# Reading the interface of a minibinder with a DUF3885 protein

An arginine in a target loop was the most distinctive residue of this site: the starting binder met it with a salt bridge, a backbone hydrogen bond and side-chain packing. The rest of the site was rich in aromatic and acidic residues. The target was a DUF3885 domain-containing protein, possibly just one domain of it, and the binder was a 78-residue miniprotein. None of these binders was made or assayed, so all structures and effects on binding are predictions.

Target sequence: MHKSEYRTFLDNNFKGLKVRTPLFYSWDIGIRFNLQIDAANDEDYFHEVNFRASSIFNDAFKTSDSIFLIFMDYKNKRSKIRLSNYIFKQIKNLEKINLCFTKENQYYSGTSNICIIKTKKEEVIFQNIFKAIANSDFEDREPRLDKSCFSSKEVYFVNLSKKIIFNMYDDRGLDIIASDKEILKSLYEKYNDWVLDYDREKIDKVFL

Starting binder sequence: MSKEEIEKAFEKAKKAAEKQGLPPAPATPEDIEKGEKVEFLGMEAYILERAGYKFALVPFDPENPEFLKALKKILKKN

Predicted starting complex, target first:
């Protein structure tokens, strides 16, 4: 059962972590990257957002890597995760994948509905997922994961082998955390110009 | 307030703001530091551009009584 494997992975490598946004502020070893640029038009803006997210993701996740794709929806009423959601259309061979649905209580913020998907990087059209995430606050843009501009949807990519958790939260940025700083050091160095300035001092203390 | 009620309040605020070209969205800590502070629909907000659009970025804090009070007012308006 993927639920037990997922929880064991977290207990072993991210002890005490609650996987939720903002992920960067919930763990000591991480980087918050800026995806934004000053652009003359929205086409160039979203192109760069997707380019930065994909570049970092491709270095953190290799083609054959086994991953958990975690899809969360934090509504506390009759909401549930629907297989018609755009994210599921981005997973190749979904009919062959055993999906795990669970719930997690979050204090006064209500209950999160969680779908745990064990797959491989090569089976996921992550560029389309990143486009949908980037559009979250822009109601007239497609694709999207949530009809509402105040999306309740969260997406996490967990690299089981490299012990990395990746969360693009919207067009503004993404968080990446790891169990050990050496795992992220090459990303910190390669993409240093993209480290979010607001958090740079904290990040530099971890990696310098 | 439930997450659904918060979402409905922001949907109402968004519809009202769209006529003025100033949609609301959640603020990050960076937005609070960088943005121009304004009052938007009875709440503190921060004006910043994203993709060439100005947003009223609102600190989302469901544990803050004043934030919840402002959202309840929005839910009551037509």
């Amino acid at each position: 059962m993927h639920k037990s494997e997922y929880r064991t992975f977290l207990d072993n490598n991210f002890k005490g972590l609650k996987v939720r946004t903002p992920l960067f502020y919930s763990w000591d070893i991480g980087i918050r990257f800026n995806l934004q640029i000053d652009a003359a038009n929205d086409e160039d803006y979203f192109h760069e957002v997707n380019f930065r997210a994909s570049s970092i993701f491709n270095d953190a996740f290799k083609t054959s890597d086994s991953i958990f794709l975690i899809f969360m929806d934090y509504k506390n009423k009759r909401s549930k995760i629907r297989l018609s959601n755009y994210i599921f259309k981005q997973i190749k061979n979904l009919e062959k994948i055993n999906l795990c649905f669970t719930k997690e209580n979050q204090y006064y913020s209500g209950t999160s509905n969680i779908c745990i998907i064990k797959t491989k990087k090569e089976e996921v059209i992550f560029q389309n997922i990143f486009k949908a995430i980037a559009n979250s606050d822009f109601e007239d843009r497609e694709p999207r994961l949530d009809k509402s501009c105040f999306s309740s949807k969260e997406v996490y990519f967990v690299n089981l082998s490299k012990k990395i958790i990746f969360n693009m939260y919207d067009d503004r940025g993404l968080d990446i955390i790891a169990s050990d700083k050496e795992i992220l050091k090459s990303l910190y160095e390669k993409y240093n110009d993209w480290v979010l300035d607001y958090d740079r001092e904290k990040i530099d203390k971890v990696f310098l | 307030m439930s997450k659904e009620e918060i979402e409905k309040a922001f949907e109402k605020a968004k519809k009202a703001a769209e006529k003025q070209g100033l949609p609301p969205a959640p603020a990050t800590p960076e937005d609070i530091e960088k943005g121009e502070k304004v009052e938007f629909l009875g709440m503190e907000a921060y004006i910043l551009e994203r993709a060439g659009y100005k947003f009223a970025l609102v600190p989302f804090d469901p544990e803050n009584p004043e934030f919840l009070k402002a959202l309840k007012k929005i839910l009551k308006k037509n």

That arginine was the target's R172, and it faced the binder's first strand, the following loop and the second helix. The binder's first helix lay against target E139, C149 and F150, while its third and fourth strands covered target D137 and F138. Each candidate was made by mutating the best design so far and was compared with it.

## The aromatic cluster and the loop arginine

A51M, in the loop between the binder's third and fourth strands, gave a poorer predicted binder than the start. The alanine had nestled against target D42 and an aromatic cluster of Y45, F46 and F138. With methionine, the binder could not be placed reliably, so its new contacts were unknown. A space suited to a methyl group may have been too tight for a longer chain. Alanine stayed.

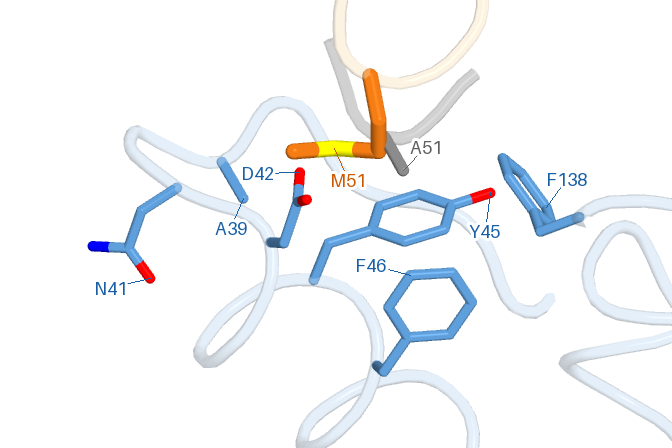
A51M is shown with the old side chain in gray, the new one in orange and target residues, including D42, Y45, F46 and F138, in blue. Each close-up shows one of several predicted models, with close polar atoms joined by dashes; the discussion ignores those that don't recur across predictions.

D31L, in the second helix, also made a poorer predicted binder. The aspartate had formed a salt bridge with target R172, and the leucine candidate had no dependable bound arrangement. Leucine is similar in shape to aspartate but uncharged, so the missing charge was the likely cause. The starting design remained in place.

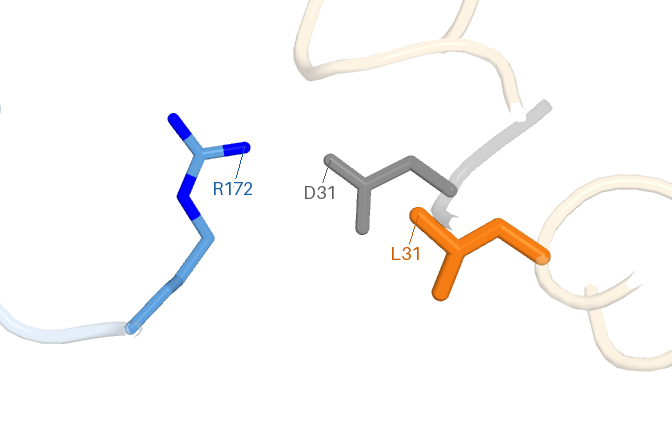
D31L is shown beside target R172.

## The first helix, the second helix and the stretch between

With F10L in the first helix, the candidate was a better predicted binder. The phenylalanine had rested on target F150, whereas leucine only grazed it, but binder P24 and V58 now reached that ring. The smaller side chain may have let other residues settle around it, a reminder to look beyond the mutated position. F10L was carried forward.

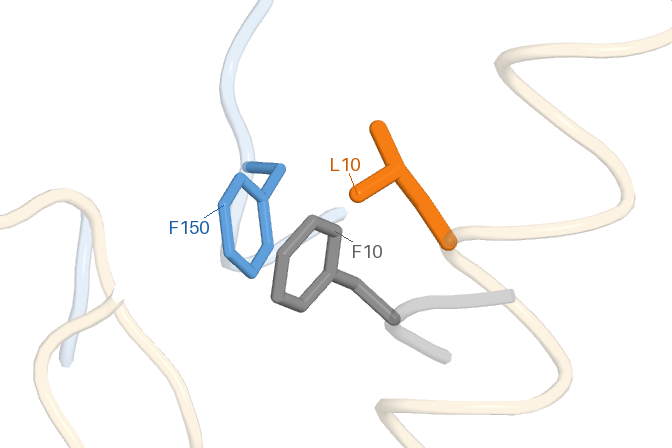
F10L is shown with target F150.

The pair T28V and E30H, in the loop and the second helix just after it, produced a much poorer predicted binder. Threonine had leaned on target R172, while valine made no lasting contact. Glutamate had touched target L196 and Y198. Histidine instead lay against target Y169, R172 and L196, with hydrogen bonds to Y169 and the R172 backbone. The binder also sat differently on the target, so these bonds were not simple additions to the old interface. Neither mutation could be blamed alone, and both were dropped.

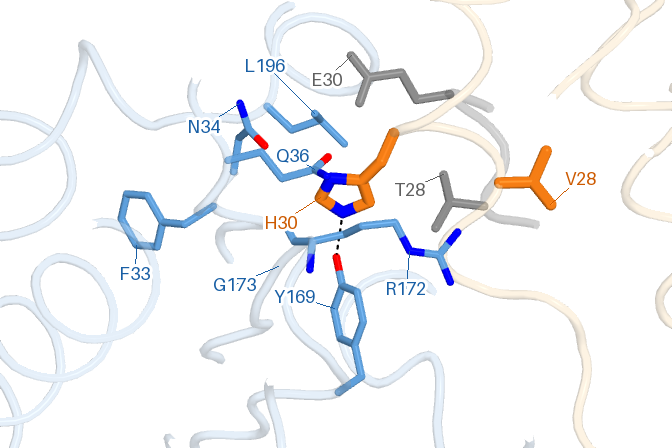
T28V and E30H are shown among target residues including Y169, R172 and L196.

K3Y, in the first helix, together with D31T gave a far poorer predicted binder. The lysine had lain against target Y74, K75 and S109 and hydrogen-bonded to the Y74 backbone, while the aspartate had paired with target R172. No trustworthy placement emerged for the candidate. Threonine, like leucine, cannot form that salt bridge, although losing the lysine may also have mattered. Neither was kept.

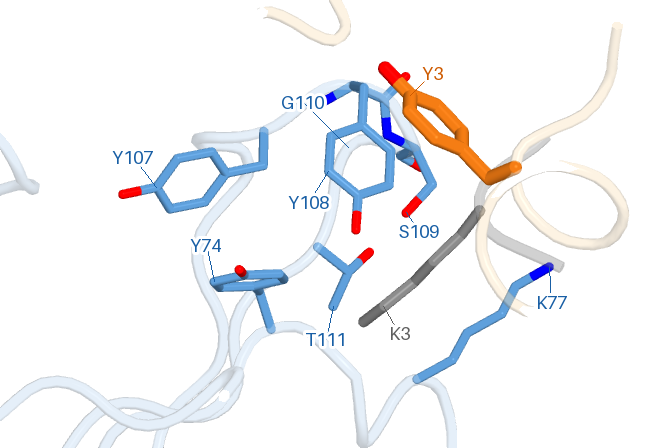
K3Y is laid onto the earlier design's pose, near target Y74, Y108 and S109.

A candidate combining P26E in the first strand with E33M in the second helix was a much poorer predicted binder and was set aside. Proline had pressed on target F150 while its backbone hydrogen-bonded to target R172, and binder E33 had rested on target Y198. The new complex was too uncertain to read. Trading a rigid, nonpolar ring for a flexible acid could have unsettled the strand, but that effect was not isolated.

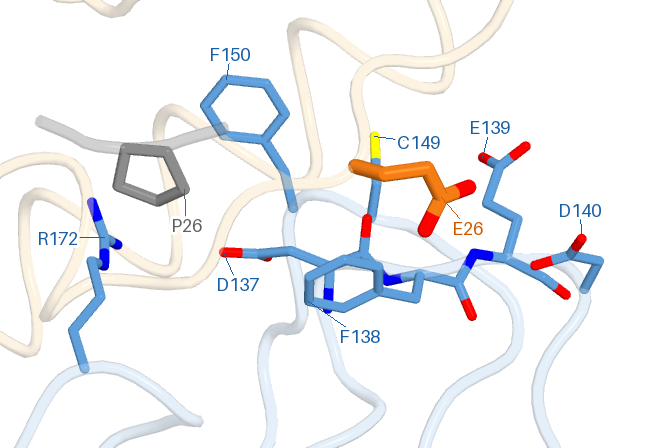
P26E is overlaid on the earlier design's pose, with target residues including D137, F150 and R172.

Pairing E33M with L10I likewise gave a far poorer predicted binder. Leucine had brushed target F150 and glutamate had met target Y198, but the candidate's position on the target was unresolved. Isoleucine branches close to the backbone and generally suits helices less well than leucine. However, E33M was common to this candidate and the previous one, so it was also a suspect. Both mutations were discarded.

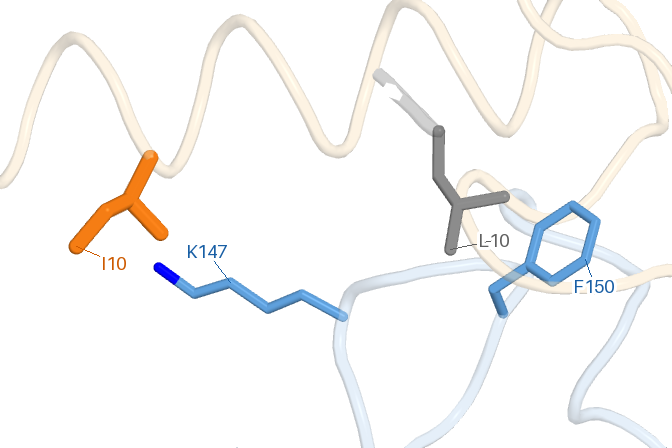
L10I is placed on the earlier design's pose, beside target K147 and F150.

## The acidic loop and nearby charges

E18K in the first helix and Y53R in the fourth strand together made a better predicted binder. The glutamate had sat near the like charge of target E139, and lysine turned that encounter into a salt bridge. Arginine preserved the tyrosine's contact with target F138 and added salt bridges to target D42 and D140, despite approaching the positive target R141.

Elsewhere, binder K14 gained a hydrogen bond to target S148 and contact with F150, binder A51 touched target D42, and binder V58 left target F150. Both mutations plausibly suited the acidic surface, though their shares could not be separated. Both joined F10L in the best design so far.

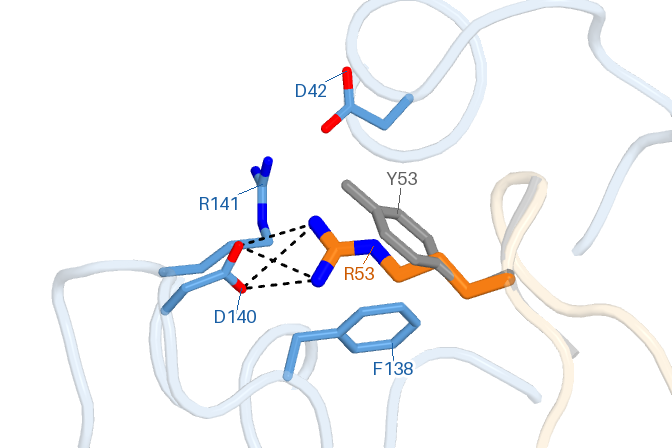
Y53R is shown with target D42, F138, D140 and R141.

D31Y on its own yielded a much poorer predicted binder. In place of the salt bridge, tyrosine made only glancing contact with target Q36 and R172. Binder T28 also lost touch with that arginine, and binder K14 lost its links to target S148 and C149. Read alongside leucine and threonine, this suggested that position 31 needed its negative charge. Aspartate was retained.

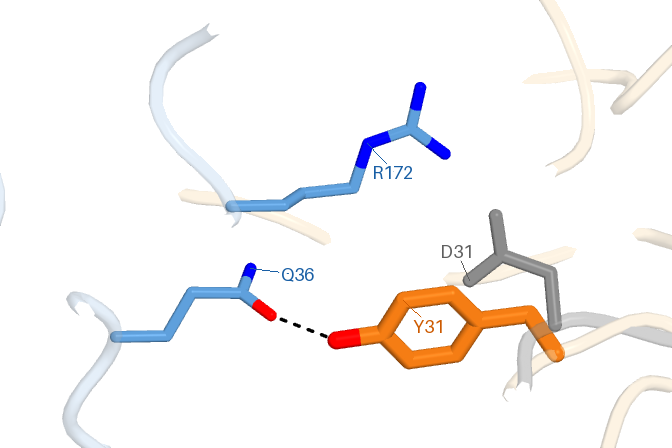
D31Y is shown next to target Q36 and R172.

The candidate with A25Q, in the first strand, was a poorer predicted binder. Both side chains touched target D137, but with glutamine, binder F55 lost that residue and binder P26 lost target F150. Binder K14 exchanged its hydrogen bond to target S148 for a salt bridge to E139, and binder K3 picked up target Y74. The longer side chain may have disturbed its neighbors' packing, and it was not adopted.

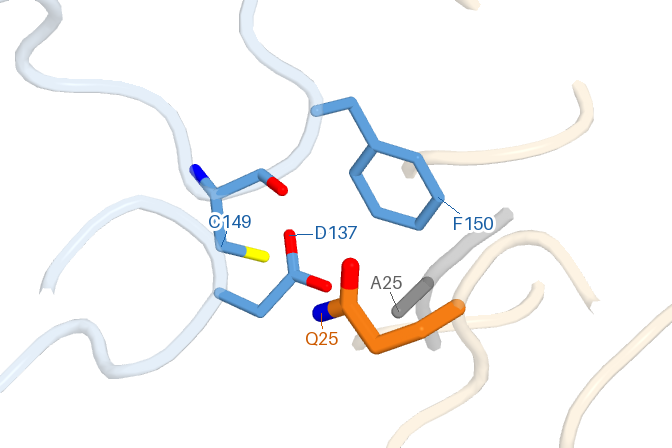
A25Q is shown with target D137, C149 and F150.

E7K, in the first helix, combined with E33I to give a poorer predicted binder. Glutamate 7 had lain against target K75, which the new lysine scarcely reached, perhaps because like charges repel. Isoleucine maintained the contact with target Y198. Binder K14 gained a salt bridge to target E139 but left F150, and binder K3 lost its hydrogen bond to the backbone of target Y74. Either mutation could have been responsible, and neither went forward.

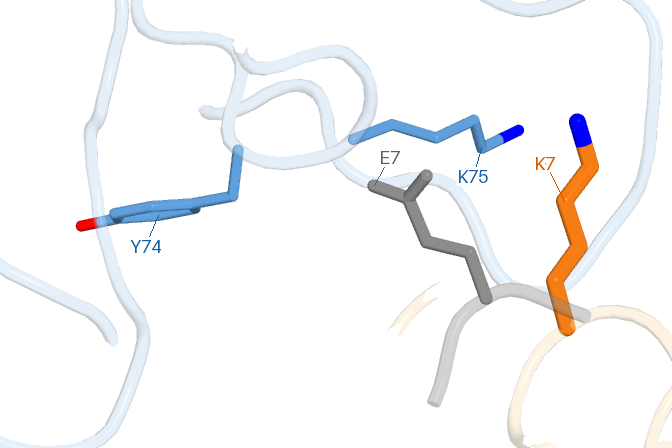
E7K is shown beside target Y74 and K75.

## Around the target's loop phenylalanines

P24I, in the first strand, made the design a better predicted binder. In the best design so far, the proline had been touching target C149, whereas isoleucine lay against target F150. A branched hydrocarbon can cover an aromatic ring well, which probably explained the gain. The isoleucine was kept.

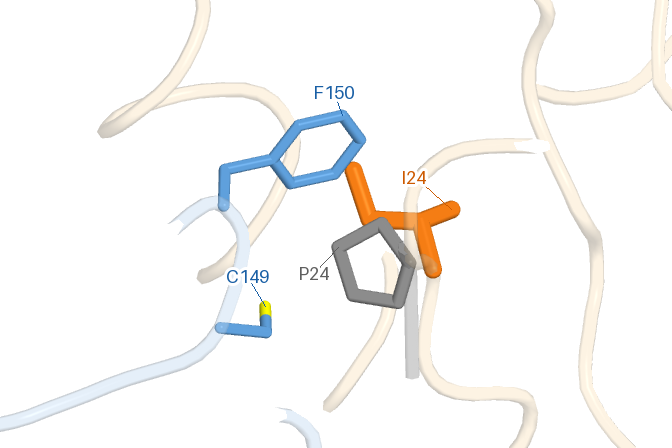
P24I is shown with target C149 and F150.

The loop mutations A51V and E63R resulted in a far poorer predicted binder. Alanine had contacted target Y45, F46 and F138, and valine gave up F46 while reaching D42. Glutamate 63 had touched target Y107, but arginine found no stable partner. Binder R53 was no longer close to target R141, yet that apparent relief did not compensate. Crowding at position 51 would agree with the methionine result, although E63R may have contributed. Both were left behind.

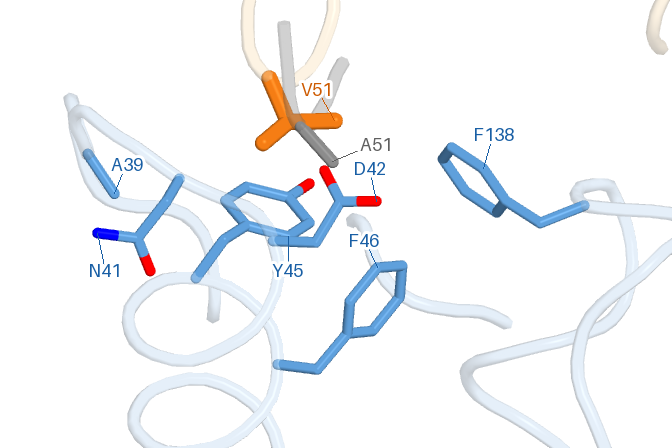
A51V is shown among target residues including D42, Y45, F46 and F138.

E30I with A51I was also a much poorer predicted binder and was not retained. Isoleucine 30 kept the glutamate's contacts with target L196 and Y198, and isoleucine 51 kept the aromatic cluster while adding target D42. Binder K3 shifted from target S109 to Y74, binder E11 hydrogen-bonded to target S148, and binder R53 again moved clear of target R141. These contacts did not explain so large a decline, though excess bulk at position 51 remained a possibility.

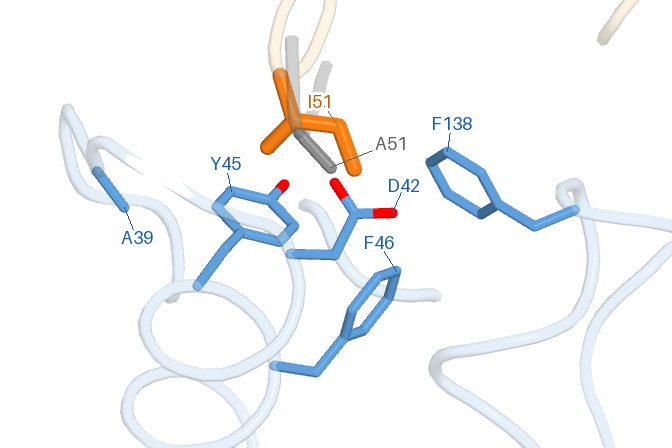
A51I is shown with target A39, D42, Y45, F46 and F138.

Combining E7S with I24V led to a poorer predicted binder. Serine skimmed target K75, as the glutamate by then did, and valine still met target F150. However, binder K14 lost a hydrogen bond to the backbone of target C149, binder F60 left target Y108, and binder K3 moved from target S109 to Y74 and G110. Valine, a carbon smaller than isoleucine, may have covered the ring less fully, but the serine's role was unknown. Binder E7 and I24 stayed.

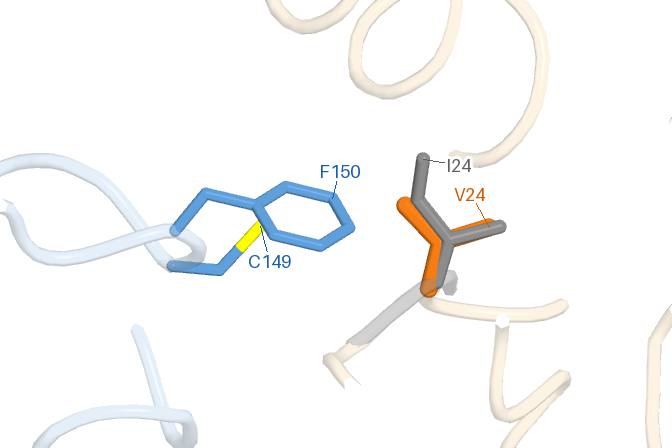
I24V is shown beside target C149 and F150.

## The arginine's aromatic neighbors and the aromatic cluster

T28F and E30F together produced a better predicted binder. Threonine had touched only target R172, and phenylalanine 28 extended to Y169 as well. Phenylalanine 30 held the glutamate's contacts with target L196 and Y198 and added R172. Aromatic rings pack well against arginine's flat, charged end and against tyrosine, which may explain why this pair helped where valine and histidine had not. Both mutations entered the best design so far.

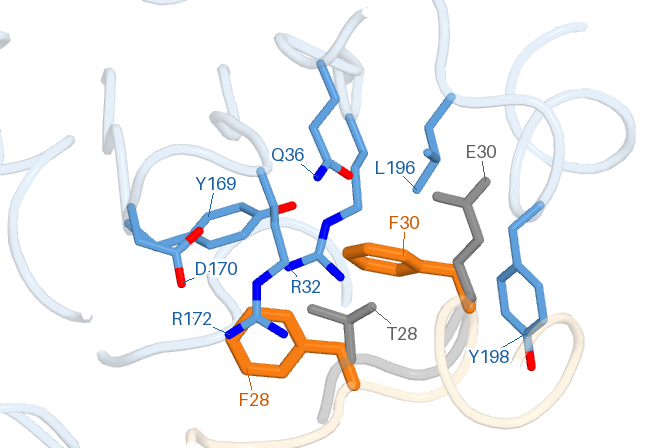
T28F and E30F are shown with target residues including Y169, R172, L196 and Y198.

P26N, accompanied by the reversal F28T, gave a poorer predicted binder. Asparagine preserved the backbone hydrogen bond to target R172 but lacked proline's contact with F150. Threonine stayed on target R172 but fell short of Y169. Binder K14 also turned from target F150 to a salt bridge with E139. Reduced packing on the target's rings was a reasonable explanation, and neither mutation was kept.

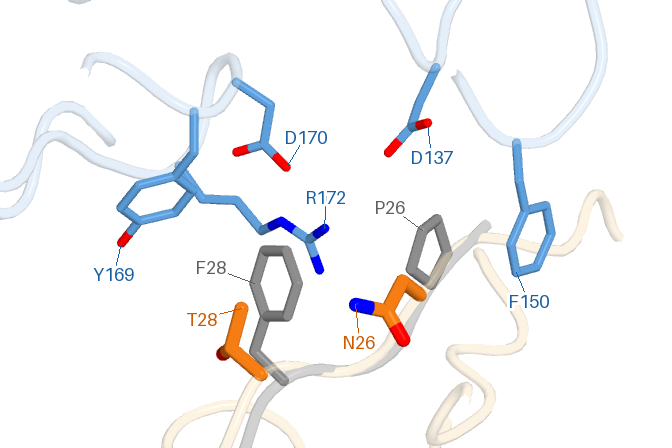
P26N and F28T are shown with target D137, F150, Y169, D170 and R172.

With the reversal F30E and the mutation A51R, the candidate was a poorer predicted binder. Glutamate retained target Y198 but lost R172 and L196. Arginine 51 kept target Y45 and F138, lost F46, hydrogen-bonded to the backbones of A39 and N41, and formed a salt bridge with D42. Binder R53 lost its own bridge to target D42, so the new arginine may merely have taken over a partner. Contacts along the first helix were both gained and lost. The cost could not be assigned to either mutation, and both were dropped.

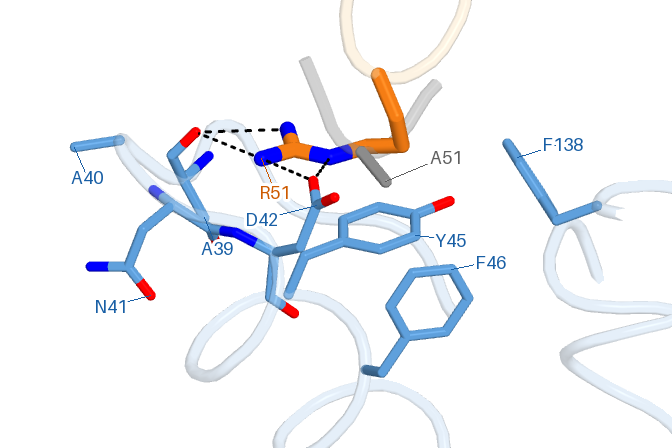
A51R is shown among target residues including A39, N41, D42, Y45 and F138.

## The whole interface

The best design overall carried F10L, E18K, P24I, T28F, E30F and Y53R. It was a far better predicted binder than the start, and its interface was modelled with confidence.

Final binder sequence: MSKEEIEKALEKAKKAAKKQGLPIAPAFPFDIEKGEKVEFLGMEAYILERAGRKFALVPFDPENPEFLKALKKILKKN

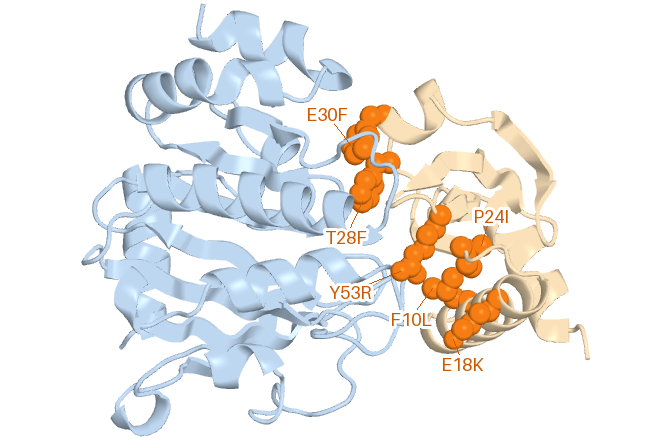
The final complex is shown with the target in pale blue, the binder in pale orange and the side chains that differ from the start as orange spheres.

## What this target wants from a binder

Around target R172, the predictions favored an aspartate at binder position 31 for the salt bridge, a backbone hydrogen bond from binder P26, and phenylalanines at 28 and 30, introduced as a pair, that also reached target Y169, L196 and Y198. Around target F150, they favored medium-sized nonpolar side chains, with leucine at binder position 10 and isoleucine at 24 alongside the proline at 26.

Facing the acidic surface, they favored positive charge: binder K18 for target E139, together with binder R53 for target D42 and D140. Binder R50 bridged to target D137 and D171, and binder F55 covered target D137 and F138, but neither was varied. Against the aromatic cluster, the preference was for a small alanine at binder position 51, since every candidate with a larger residue there was a poorer predicted binder.

The clearest things to avoid were removing the charge at binder position 31 and adding bulk at 51 or, judging from glutamine alone, at 25. Replacing binder P26 or E33 also looked unfavorable, although that evidence came only from paired mutations.